Mutating an antibody Fv against a Globicatella HotDog ACOT-type domain-containing protein

Target, a HotDog ACOT-type domain-containing protein from Globicatella: MEKNEKYCQDSRTVTTHYILPSDTNGHGTLYGGRLMEMIDSVAYLAFAKHTRLVGVTASMDQLNFIAPLPEGDAVTIDTFVSGVSNRSVEVFCKVTGEHPQKGKTYLAATAFLTFVATQKPEHPEGIVAVIPQTDEEKLVCEGYERRRTARLNDREKDKEFNNRLTLN

Starting Fv, with heavy and light chains each numbered sequentially: VH: EVQLVESGGGLVQPGGSLRLSCAASGFASSLSIMNWVRQAPGKGLEWVGQIEVKSKSYTTHYAESVKGRFTISRDDSKNSLYLQMNSLKTEDTAVYYCARIYFPTRVITYWGQGTTVTVSS VL: DIVMTQTPLSLSVTPGQPASISCKSSQSVVDDEDVTSLNWVLQKPGQSPQRLIYEVSDRFSGVPDRFSGSGSGTDFTLKISRVEAEDVGVYYCMQSEGLITFGQGTKLEIK

All structures and binding effects described here are computed predictions, and none has been measured.

1. The first candidate changes light glutamate 33 to glutamine in CDR-L1. The glutamate hydrogen-bonds to target Ser85 and Ser88 and to the backbone of Asn86 and Arg87, and forms a salt bridge with target Arg148. The mutant is predicted to bind worse, so the starting design stays. Gln33 cannot be placed reliably, leaving its contacts unknown. Glutamine has nearly the same shape but no charge, which suggests that this cluster of hydrogen-bond donors beside an arginine prefers a carboxylate.

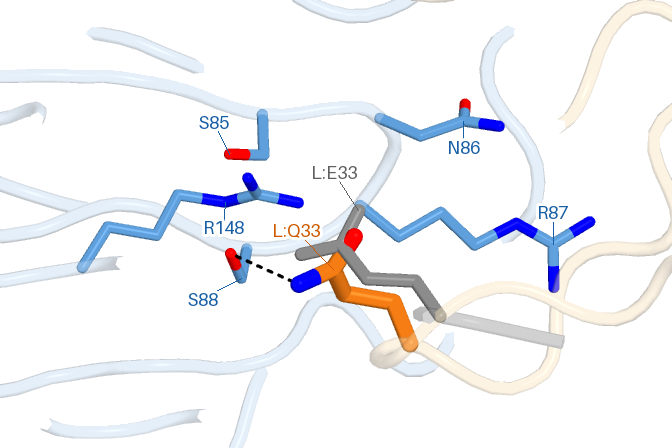
Light glutamate 33 to glutamine, with the old side chain gray, the new one orange, and target Ser85, Asn86, Arg87, Ser88 and Arg148 blue. The close-ups each come from a single predicted structure, whose polar contacts are dashed; the discussion ignores those that don't recur across predictions.

2. Next is heavy threonine 105 to asparagine in CDR-H3. The threonine rests against target Asn86 and hydrogen-bonds to the backbone of target Pro124. This is a predicted gain, and the candidate becomes the best design so far. Asn105 keeps those contacts and also reaches target Glu125, touching it and bonding to its backbone. Heavy Pro104 settles against target Val84 and Ser85, while heavy Leu31 and Tyr102 leave target Asn4, and Tyr102 gives up its own bond to the Glu125 backbone. The longer amide probably suits the exposed backbone of this target loop, though the new proline packing may also contribute.

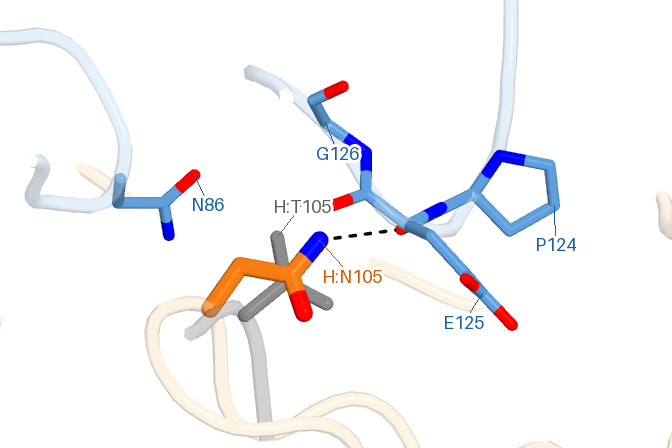
Heavy threonine 105 to asparagine, shown with target Asn86, Pro124, Glu125 and Gly126.

3. With heavy Asn105 carried forward, this candidate changes light valine 35 to isoleucine in CDR-L1. The valine lies against target Asn86 and Arg87. The mutation is expected to hurt binding and is dropped. There is no dependable model of the new contacts, but isoleucine adds only a methylene group, so space here may be tight.

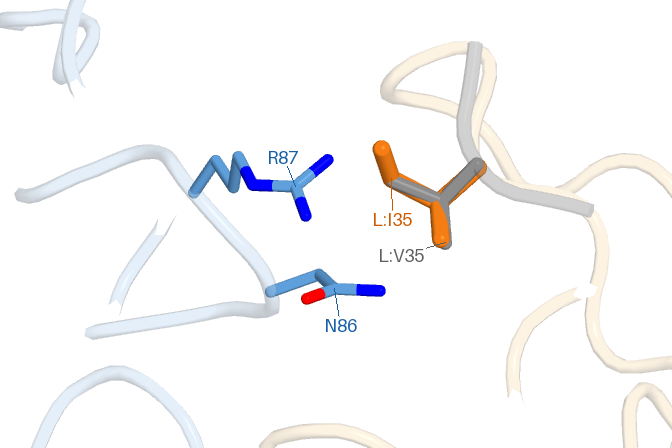
Light valine 35 to isoleucine, beside target Asn86 and Arg87.

4. Light valine 30 to leucine alters a CDR-L1 residue that has no consistent contact with the target. Predicted binding is about the same, and the valine stays. Leu30 also makes no lasting contact, although light Asp31 gains a hydrogen bond to target Asn86 and light Glu33 packs against that same residue. The loop seems to absorb the larger side chain with small adjustments that bring no net benefit.

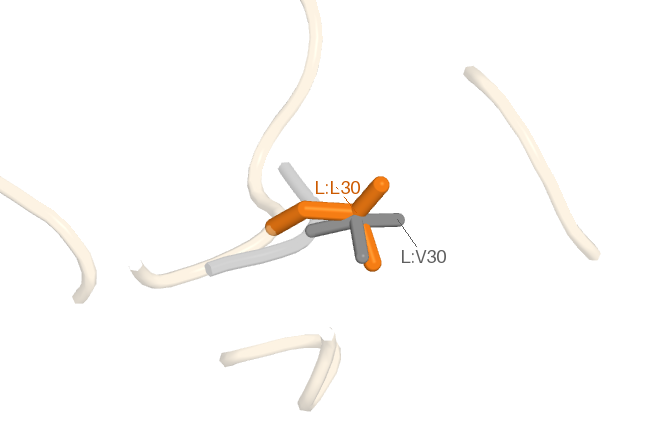
Light valine 30 to leucine, with no target residue near enough to show.

5. Here the mutation is light glutamate 33 to leucine. In the best design so far, the glutamate bonds to target Ser88 and the backbone of Asn86 and Arg87, leans on Arg87, and pairs with Arg148. The candidate is expected to be a far weaker binder and is set aside. Its bound arrangement is uncertain, but a leucine side chain can supply neither hydrogen bonds nor charge. Glutamine remains polar and costs less, which suggests that both properties matter here.

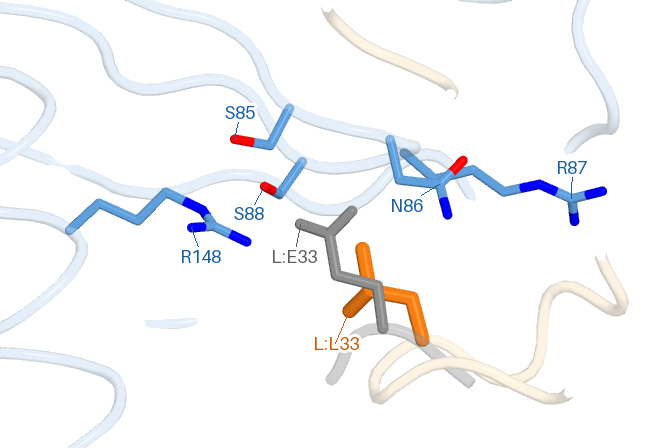
Light glutamate 33 to leucine, among target Ser85, Asn86, Arg87, Ser88 and Arg148.

6. Heavy glycine 26 to threonine adds a side chain in CDR-H1, where the glycine only grazes target Glu2. Binding is predicted to be essentially unchanged, so the glycine is retained. Thr26 makes similarly marginal contact with Glu2, and light Glu33 regains its hydrogen bond to target Ser85. This position probably has room for a small side chain but offers it little to grip.

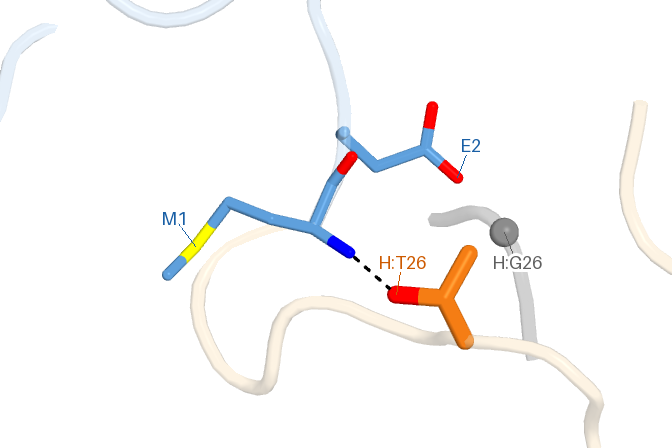
Heavy glycine 26 to threonine, near target Met1 and Glu2.

7. This candidate changes light valine 35 to tyrosine, replacing the side chain that sits against target Asn86 and Arg87. It is predicted to bind worse, and the valine remains. Where the ring would go is unclear. Since isoleucine and tyrosine both lose ground despite their different chemistry, excess size is a plausible common cause.

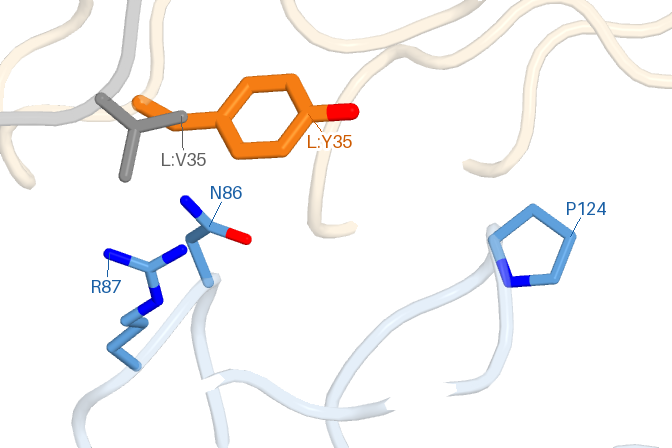
Light valine 35 to tyrosine, with target Asn86, Arg87 and Pro124.

8. In CDR-L2, light aspartate 58 to threonine replaces a residue that forms a salt bridge with target Lys120. The predicted effect is neutral, and the mutation is not carried forward. Thr58 hydrogen-bonds to the same lysine. Meanwhile, target Asn86 gains a hydrogen bond from light Asp31 and loses its packing with heavy Asn105. A neutral polar partner appears sufficient for Lys120, so salt bridges in this interface are probably not all equally valuable.

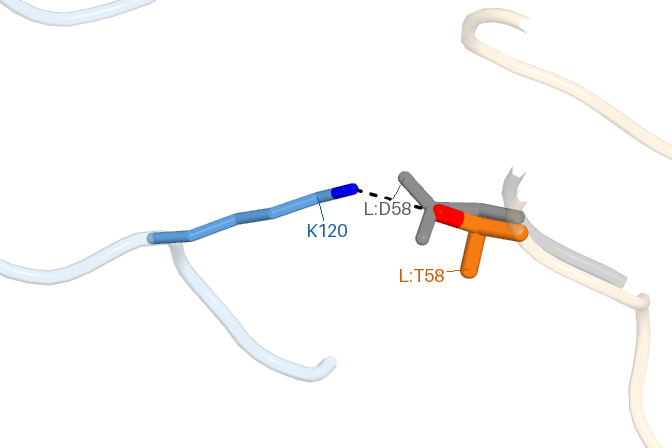
Light aspartate 58 to threonine, next to target Lys120.

9. Light tyrosine 54 to methionine changes a framework residue that packs against target Pro124. The result is a large predicted loss, so the tyrosine is kept. No trustworthy placement emerges for Met54. Aromatic rings often stack well on proline, and a flexible methionine probably cannot reproduce that broad, flat surface.

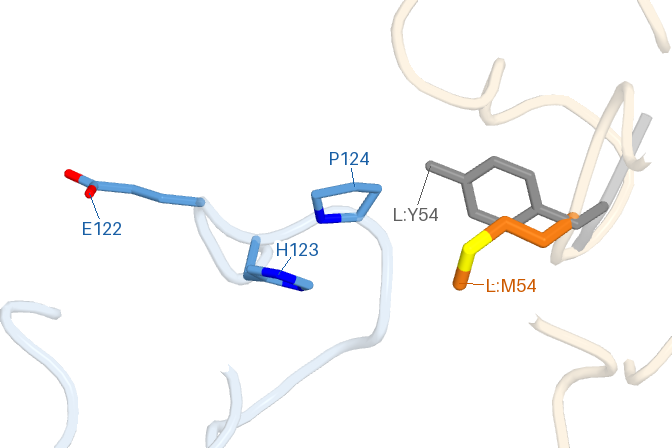
Light tyrosine 54 to methionine, with target Glu122, His123 and Pro124.

10. Heavy isoleucine 101 to glutamine changes a CDR-H3 residue with no persistent target contact. The candidate is predicted to bind far better and becomes the best design so far. Gln101 has no stable contact with the target either, and the differences appear elsewhere. Heavy Gly26 forms a backbone-to-backbone hydrogen bond with target Glu2, heavy Leu31 meets target Ile131, and heavy Lys56 lies against target Glu145. Target Glu125 loses its salt bridge with heavy Arg100 and its packing with heavy Asn105. The glutamine may alter the loop's shape or the way the heavy chain sits on the target, but the contacts do not reveal how.

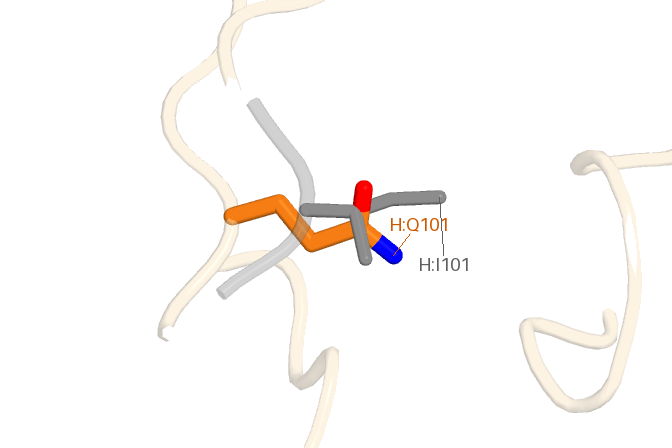
Heavy isoleucine 101 to glutamine, with no target residue close enough to appear.

11. With heavy Gln101 and Asn105 both in place, the next mutation is heavy proline 104 to methionine. This CDR-H3 proline nestles against target Val84, Ser85 and Ala129. The change is expected to hurt binding badly and is not kept. Met104 touches the same residues and adds target Val128. However, heavy Gly26 and Phe27 lose their contacts with target Glu2, heavy Leu31 trades target Ile131 for Asn4 and Ala129, and heavy Ser30 bonds to target Glu5. Proline's rigid ring may hold the loop in a shape that positions the rest of the heavy chain, a role that extra local packing would not replace.

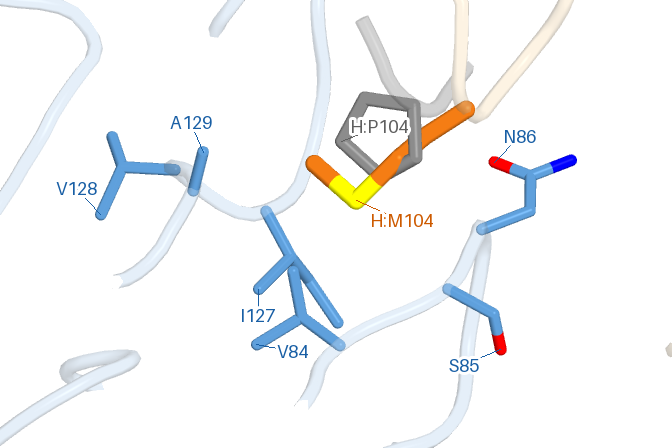
Heavy proline 104 to methionine, with target Val84, Ser85, Asn86, Ile127, Val128 and Ala129.

12. Heavy tyrosine 102 to arginine replaces a CDR-H3 ring that rests on target Pro124 and Glu125. This candidate is expected to be a weaker binder, so the tyrosine stays. Arg102 forms a salt bridge with target Glu2, packs against Glu2 and Glu125, and bonds to the Glu125 backbone, but no longer touches Pro124. Heavy Ala28 and Ser30 pick up target Glu5, while heavy Leu31 moves from target Ile131 to Val128. The new charge pair apparently does not repay the lost packing, perhaps because exposed charges are already well satisfied by water.

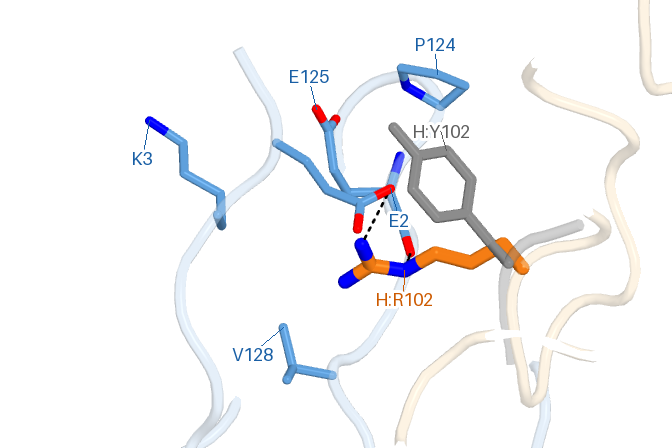
Heavy tyrosine 102 to arginine, with target Glu2, Lys3, Pro124, Glu125 and Val128.

13. Heavy proline 104 to leucine puts a branched hydrophobic side chain where the proline meets target Val84, Ser85 and Ala129. Predicted binding is far worse, and the candidate is discarded. Leu104 holds on to Val84 and Ala129 but not Ser85. Heavy Arg100 and Asn105 recover their earlier contacts with target Glu125, and heavy Leu31 returns to target Asn4. As with methionine, the CDR-H1 contacts to target Glu2 and Ile131 disappear, suggesting that much of the arrangement gained with heavy Gln101 comes undone.

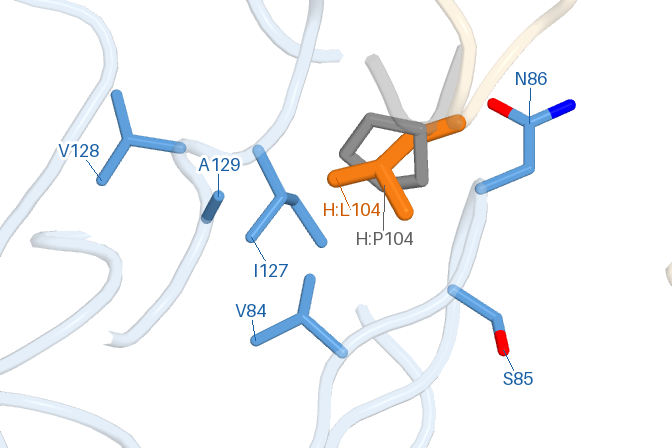
Heavy proline 104 to leucine, shown against target Val84, Ser85, Asn86, Ile127, Val128 and Ala129.

14. Heavy proline 104 to asparagine brings a small polar side chain to the proline's site on target Val84, Ser85 and Ala129. The predicted loss is large, and the proline is retained. Asn104 touches target Ser85 and hydrogen-bonds to the backbone of Ser85 and Ile127. Heavy Arg100 pairs with target Glu125, and light Glu33 bonds to target Ser85. But heavy Leu31 shifts from target Ile131 to Ala129, heavy Phe27 leaves target Glu2, and heavy Lys56 loses its salt bridge with target Glu145. Flexible, branched and polar replacements all fare poorly, which points to proline's backbone constraint and compact shape as the likely requirement.

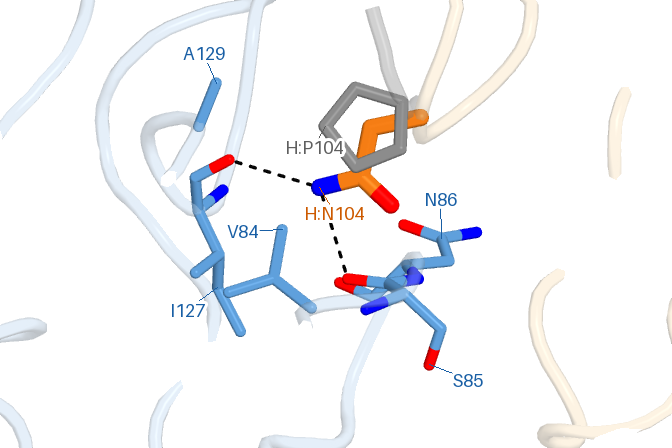
Heavy proline 104 to asparagine, with target Val84, Ser85, Asn86, Ile127 and Ala129.

The best design overall carries heavy threonine 105 to asparagine and heavy isoleucine 101 to glutamine. It is predicted to bind far better than the starting Fv, and its interface is modelled with confidence.

Final sequence: VH: EVQLVESGGGLVQPGGSLRLSCAASGFASSLSIMNWVRQAPGKGLEWVGQIEVKSKSYTTHYAESVKGRFTISRDDSKNSLYLQMNSLKTEDTAVYYCARQYFPNRVITYWGQGTTVTVSS VL: DIVMTQTPLSLSVTPGQPASISCKSSQSVVDDEDVTSLNWVLQKPGQSPQRLIYEVSDRFSGVPDRFSGSGSGTDFTLKISRVEAEDVGVYYCMQSEGLITFGQGTKLEIK

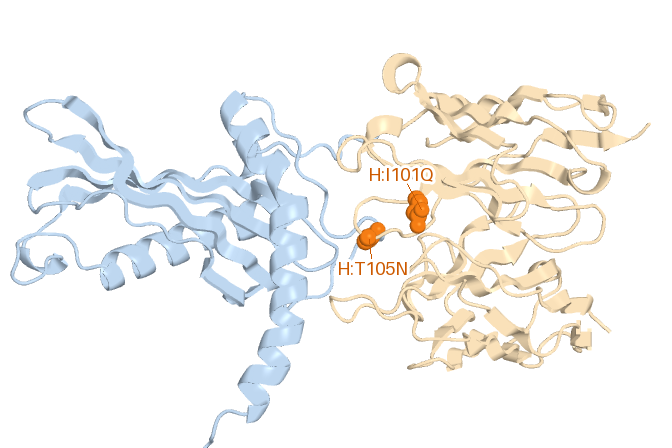
The whole final complex, with the target pale blue, the Fv pale orange, and the mutated side chains, heavy Gln101 and Asn105, as orange spheres.

On the light chain, the predictions favor a carboxylate at position 33, facing target Asn86 to Ser88 and Arg148. They also favor a compact valine at 35 and an aromatic ring at 54 against target Pro124. Light 58 accepts either aspartate or threonine opposite target Lys120. Light Asp32, Glu55 and Phe60 contact target Arg148, Arg87 and Pro124, respectively, but their importance is untested.

On the heavy chain, the predictions favor tyrosine at 102 over target Pro124, proline at 104 against target Val84, Ser85 and Ala129, and asparagine at 105 to bond with the backbone of target Pro124 and Glu125. Glutamine is preferred to isoleucine at 101, apparently through an indirect effect that accompanies CDR-H1 contact with target Glu2 and Ile131.

For predicted binding to this target, avoid removing the charge at light 33, enlarging light 35, giving up the rings at light 54 or heavy 102, or replacing heavy Pro104, even when the replacement offers new contacts of its own.